# A helical minibinder against ferredoxin

The starting design is an 86-residue minibinder that rests its first and fourth helices against ferredoxin, a small iron-sulfur protein that carries electrons.

Target sequence: MEQNFNVTIRLNGKTQTFSCSSDQTIISGAESAGIELPSSCCAGLCTTCAARLSEGKIDQPDAMGIKPELQDEGYVLLCVAYPRSDLSIEAGQEDALYEAQFGQYQK

Starting binder sequence: SDRFYEQFIAQMRRQFERNGANRDFAEKIKERFKDFFDQPNLREGLKEFKRELMEIIDKEVPEEIREIAKDILEFFFDIIERRFNR

All structures and binding effects here are computed, not measured, and reflect how a structure prediction model rates the interface.

On binder helix 1, F4, Q7 and Q11 lie against a target loop containing C41, L45 and C46. Further along, binder R14 and R18 form salt bridges with target E94 and D95, and binder N19 hydrogen bonds to target Y98 and Q106.

On helix 4, binder E67, I68 and D71 gather around target Y105. Binder I72 and F75 meet target F102, and binder I79 sits against target L45 and M64. Near the end of the chain, binder R82 and R86 also reach target M64.

The best design so far is called the baseline, and each round mutates it and is compared with it.

## Round 1: Q to N at position 11, F to L at position 75

This pair scores below the baseline and is dropped. Beforehand, binder Q11 touches target L45 and C46, while binder F75 spreads across target G65, K67, Q101 and F102. Both mutations keep the general chemistry but shrink the side chain, so lost reach is a plausible cause. The model cannot place the variant reliably, and neither mutation can be singled out.

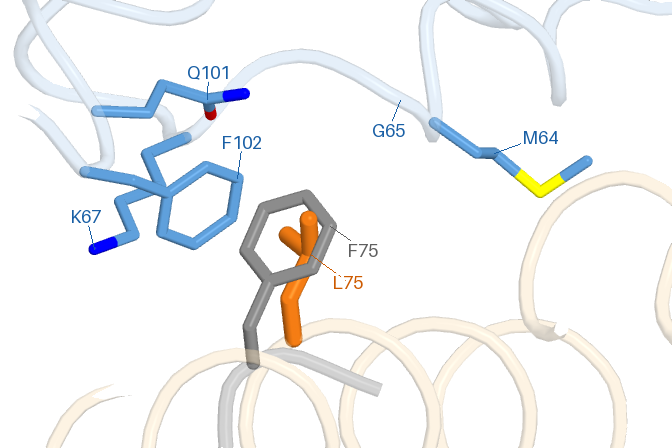
F to L at binder position 75, with the old side chain in gray, the new one in orange, and target residues including G65, K67, Q101 and F102 in blue. The close-ups each come from a single predicted structure, whose polar contacts are dashed; the text goes by what most predictions agree on, which may be fewer bonds.

## Round 2: D to N at position 71, F to E at position 75, R to L at position 86

The result is a far poorer predicted binder, and the baseline stays. The mutations remove the charge of binder D71 beside target Y105, put a carboxylate where binder F75 meets target F102, and rule out the salt bridge from binder R86 to target D62. Burying a charge in place of an aromatic ring is usually costly, which makes position 75 a suspect, but there is no dependable pose to check.

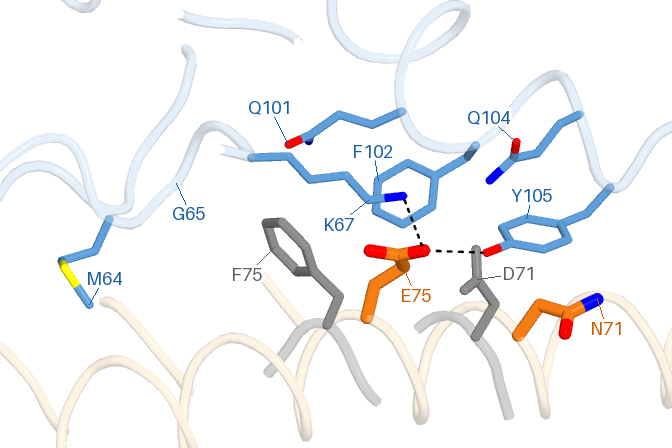
F to E at binder position 75 and D to N at position 71, near target K67, Q101, F102 and Y105.

## Round 3: Q to F at position 11, R to W at position 82

The modelled interaction gets much weaker, so neither mutation is kept. In the baseline, binder Q11 sits against target L45 and C46, and binder R82 hydrogen bonds to the backbone of target M64. Rigid aromatic rings may fit poorly where these flexible, polar side chains lie, although the variant's placement is too uncertain to show a clash.

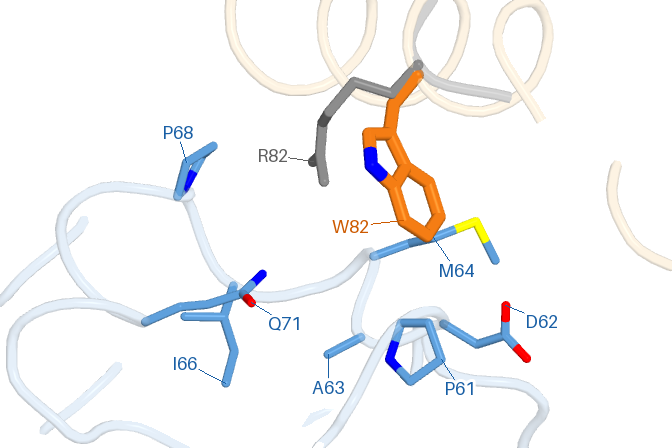
R to W at binder position 82, with target residues including D62, M64 and P68.

## Round 4: F to L at position 8, R to M at position 18, R to F at position 86

By the score, this variant is inferior, and it is set aside. Binder F8 only grazes target L45, whereas binder R18 pairs with target D95 and leans on target Y98, and binder R86 pairs with target D62. Neutral replacements cannot form those salt bridges. That loss may contribute, but the new contacts cannot be read with confidence.

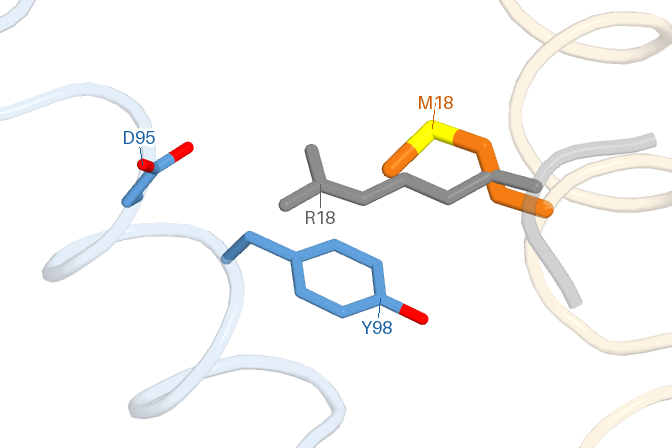
R to M at binder position 18, beside target D95 and Y98.

## Round 5: I to V at position 68

The variant scores level with the baseline and is not adopted. Binder I68 rests on target Y105. Valine, also branched but one carbon smaller, keeps that contact and touches target F102 as well. This aromatic patch appears to accept either side chain.

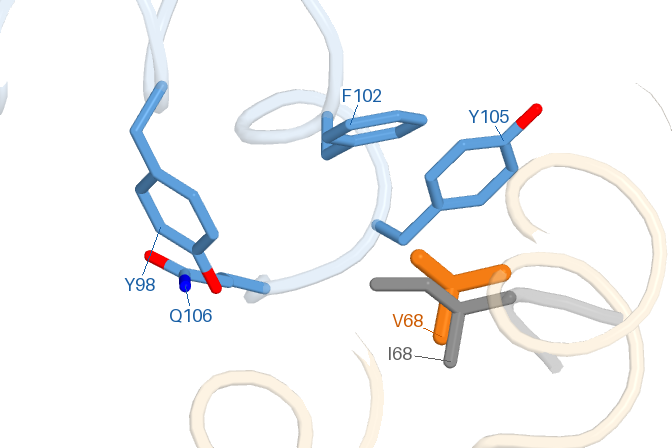
I to V at binder position 68, among target Y98, F102, Y105 and Q106.

## Round 6: N to A at position 19

This mutation scores above the baseline and is carried forward. Binder N19 hydrogen bonds to target Y98 and Q106, and A19 bonds to the same partners through its backbone. The polar side chain therefore seems unnecessary, and a methyl group may let the main chain settle more comfortably.

Contacts also shift elsewhere. Binder Q11 gains a hydrogen bond to target T47, binder R18 packs against target D95, and binder I68 reaches target F102. Meanwhile binder F75 leaves target Q101, and binder R82 loses its hydrogen bond and packing with target M64. One small mutation can rearrange a modelled interface well beyond its own site.

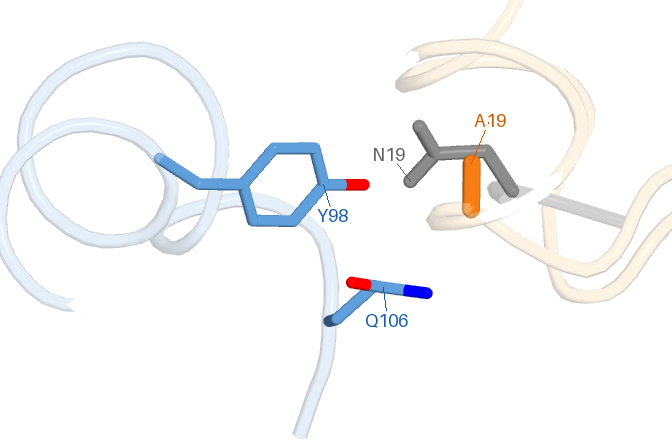
N to A at binder position 19, next to target Y98 and Q106.

## Round 7: F to Y at position 4, Q to N at position 11

This variant is expected to be a weaker binder and is discarded. Binder F4 lies against target L45 and M64, while Y4 keeps L45 but exchanges M64 for A43. Binder N11 still touches target L45 and C46 but lacks the hydrogen bond to T47, plausibly because it is too short. Binder Q15 and I68 also lose their packing with target Y98 and F102, respectively. Either mutation could be responsible.

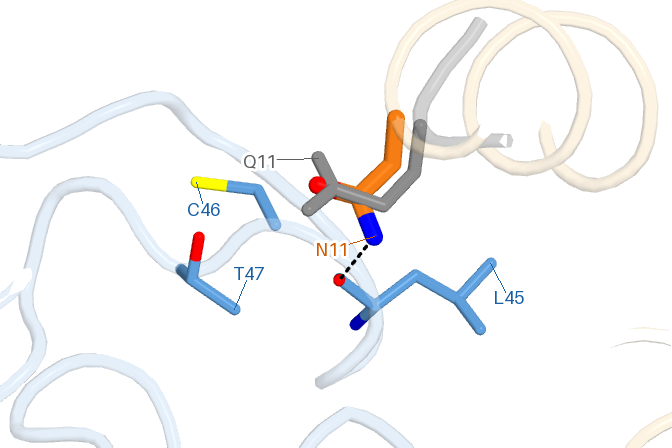
Q to N at binder position 11, against target L45, C46 and T47.

## Round 8: I to V at position 68, R to Q at position 82

The modelled interaction gets stronger, and both mutations enter the baseline. Binder V68 covers target F102, Y105 and Q106 just as isoleucine does. Binder R82 by now only brushes target M64, and Q82 makes no lasting contact. Elsewhere, binder R18 loses its packing against target D95.

These contacts do not explain the gain. The neutral result for valine in round 5 hints at position 82 or the combination, but that test uses an earlier baseline.

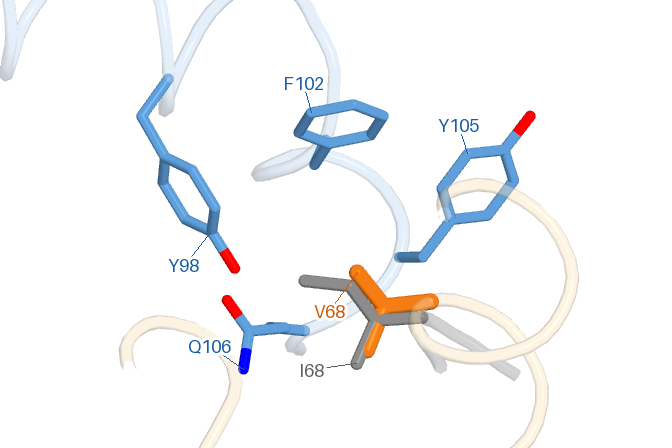
I to V at binder position 68, facing target Y98, F102, Y105 and Q106.

## Round 9: V to A at position 61, E to D at position 67, D to A at position 71

Together these give a better predicted binder, which becomes the baseline. Binder position 61 lies in a loop and has no stable target contact before or after. Binder E67 rests on target Y105, which the shorter D67 only skims. Binder A71 stays on target Y105 but gives up the aspartate's salt bridge to target K67 and its contact with target F102.

The prediction thus improves while contacts are lost. One possibility is that alanine, which favors helices, spares the cost of stripping water from a carboxylate beside aromatic rings. This round cannot separate that effect from the other mutations.

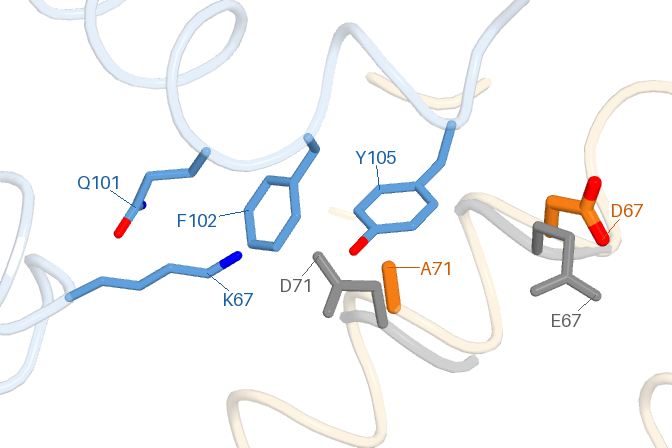
D to A at binder position 71 and E to D at position 67, with target K67, Q101, F102 and Y105.

## Round 10: D to E at position 67

Restoring glutamate leaves the score essentially unchanged, so binder D67 remains. Either acid makes only glancing contact with target Y105. This reversal suggests that the gain in round 9 comes from position 61, position 71 or both.

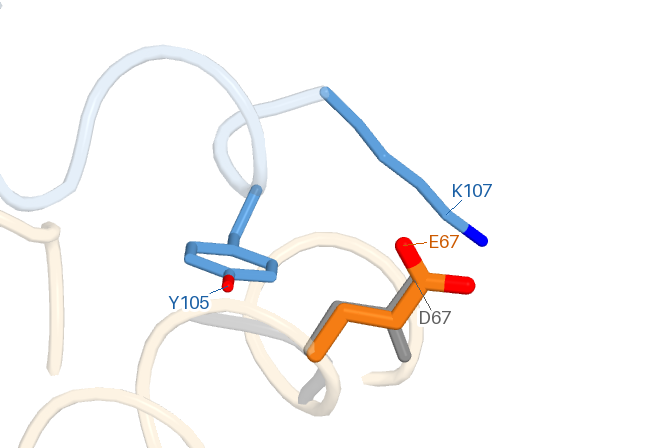
D to E at binder position 67, near target Y105 and K107.

## Round 11: Q to A at position 7, Q to D at position 15

Predicted binding is about the same, and the baseline holds. Both glutamines are marginal at the interface. After mutation, binder A7 sits against target L45, binder D15 meets target Y98 and F102, and binder Q11 adds packing with target T47 and a hydrogen bond to its backbone. Added contacts do not necessarily improve a prediction.

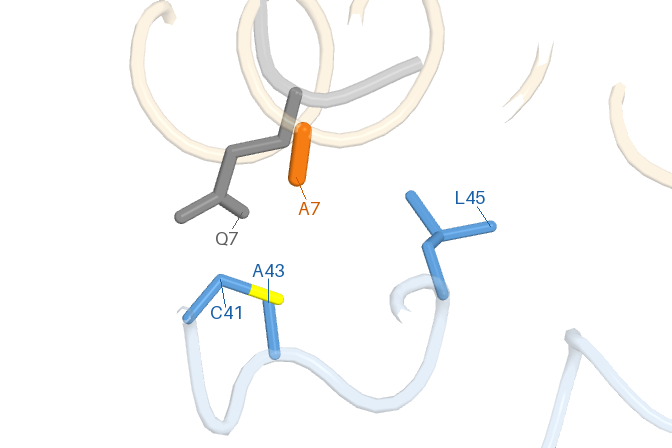
Q to A at binder position 7, beside target C41, A43 and L45.

## Round 12: E to D at position 31

The modelled interaction hardly changes, and the mutation is not kept. Position 31 is on binder helix 2, where neither acid steadily touches the target. Little effect is reasonable for a mutation that preserves charge outside the interface.

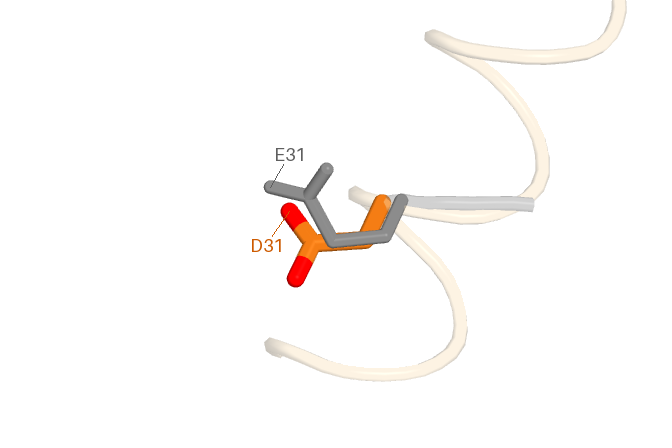
E to D at binder position 31, with no target residue close enough to show.

## Round 13: R to K at position 14, Q to D at position 15

This pair scores on a par with the baseline, which stays in place. Binder K14 preserves the salt bridge to target E94 and adds a hydrogen bond to target T48. Binder D15 leans on target Y98, and binder Q11 gains the same contacts with target T47 as in round 11. At least alongside D15, either positive side chain seems to serve at position 14.

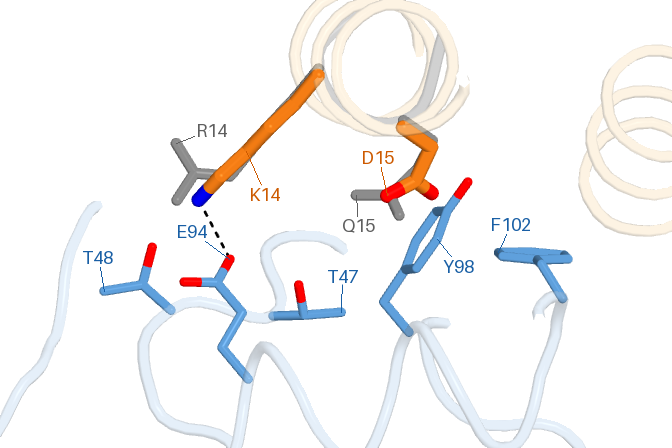
R to K at binder position 14 and Q to D at position 15, with target T47, T48, E94, Y98 and F102.

## Round 14: R to Q at position 86

The variant is neither superior nor inferior by the score, so arginine stays. Although binder R86 pairs with target D62 in the starting design, it has no persistent partner in this baseline, and neither does Q86. Its charge appears dispensable at this stage.

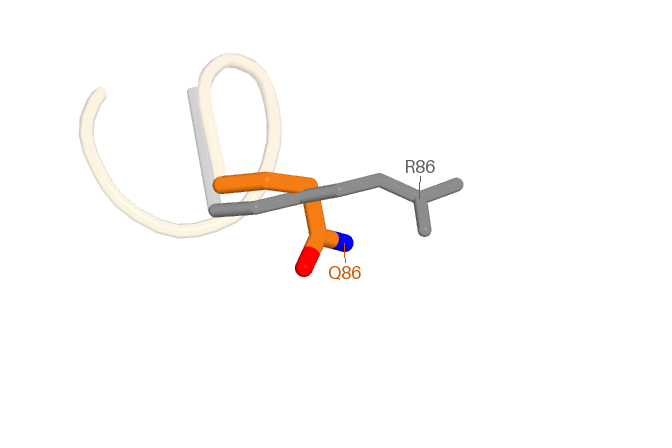
R to Q at binder position 86, with no target residue near enough to draw.

## Round 15: Q to A at position 7, D to E at position 35, R to Q at position 86

Expected binding is much the same, and none of these is carried forward. Binder Q7 lightly touches target C41, A43 and L45, while A7 brushes only L45. Binder positions 35 and 86 have no regular target partner in either form. All three appear peripheral to the interaction.

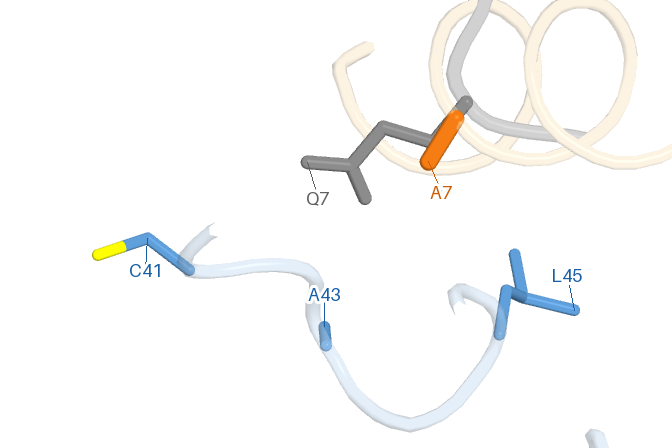
Q to A at binder position 7, shown with target C41, A43 and L45.

## Round 16: I to W at position 79

This single mutation scores far below the baseline and is rejected. Binder I79 contacts both L45 and M64 of the target, whereas W79 keeps only M64. Both side chains are hydrophobic, so shape is the likely issue: the broad indole ring probably cannot fit the space that isoleucine fills.

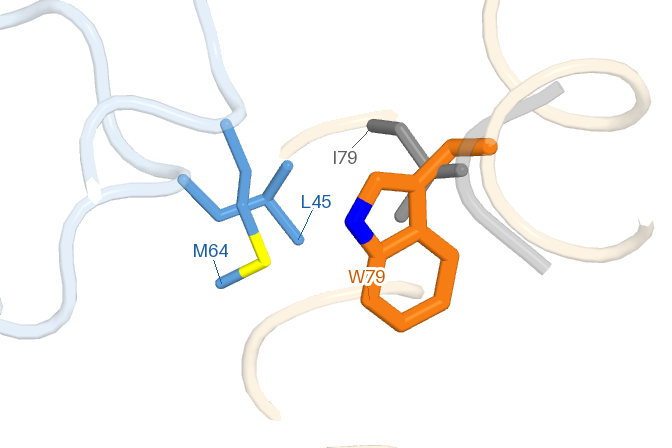
I to W at binder position 79, beside target L45 and M64.

## Round 17: R to K at position 18, V to M at position 68

The variant is a poorer predicted binder, and the baseline stands. Binder R18 forms salt bridges with target E94 and D95, while K18 retains target D95 and Y98 but loses E94. Arginine's broad guanidinium group may be better suited to spanning neighboring acids.

Binder M68 keeps target Y105 and Q106 and extends to Y98 and F102. Binder Q15 gains contacts with target Y98 and binder D67 pairs with target K107, but the backbone of binder A19 loses its hydrogen bond to target Q106. Methionine may be crowding this region, though either mutation could account for the decline.

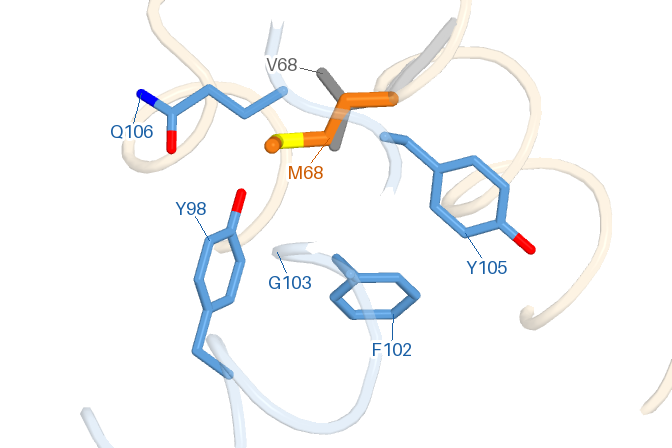
V to M at binder position 68, among target Y98, F102, Y105 and Q106.

## The final design

The best design is the one from round 9, and it scores far above the start, with a confidently predicted interface. It carries N to A at position 19, V to A at position 61, E to D at position 67, I to V at position 68, D to A at position 71 and R to Q at position 82.

Final binder sequence: SDRFYEQFIAQMRRQFERAGANRDFAEKIKERFKDFFDQPNLREGLKEFKRELMEIIDKEAPEEIRDVAKAILEFFFDIIEQRFNR

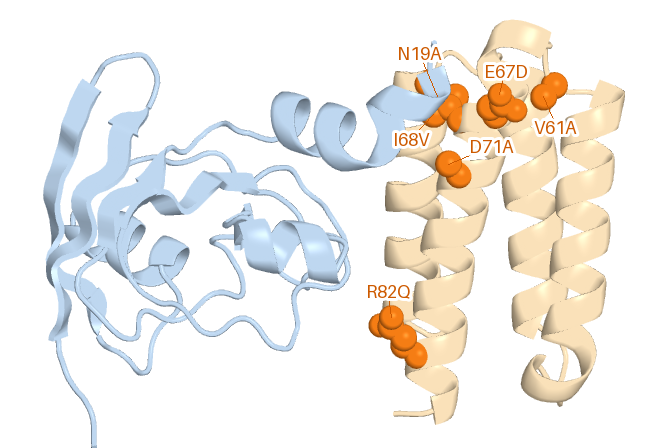
The whole final complex, with the target in pale blue, the binder in pale orange and the side chains that differ from the start as orange spheres.

## What this target wants from a binder

The predictions favor a hydrophobic face on binder helix 4. Compact V68 and A71 lie against target Y105, I72 and aromatic F75 cover target F102, and I79 joins F4 from helix 1 against target L45 and M64.

On helix 1, they favor well-placed polar groups. Binder Q11 reaches target T47, a positive residue at position 14 pairs with target E94, and arginine at position 18 spans target E94 and D95. Alanine suits position 19, where the backbone supplies the hydrogen bonds to target Y98 and Q106. Binder positions 7, 15, 31, 35, 67 and 86 tolerate modest changes, and position 82 needs no target contact.

The clearest thing to avoid is tryptophan at position 79. Variants that replace binder Q11, R18 or F75 also score lower, though always alongside other mutations, so keeping those residues is the cautious choice. Overall, the predictions favor preserving these central contacts and trimming selected side chains around them over adding bulk.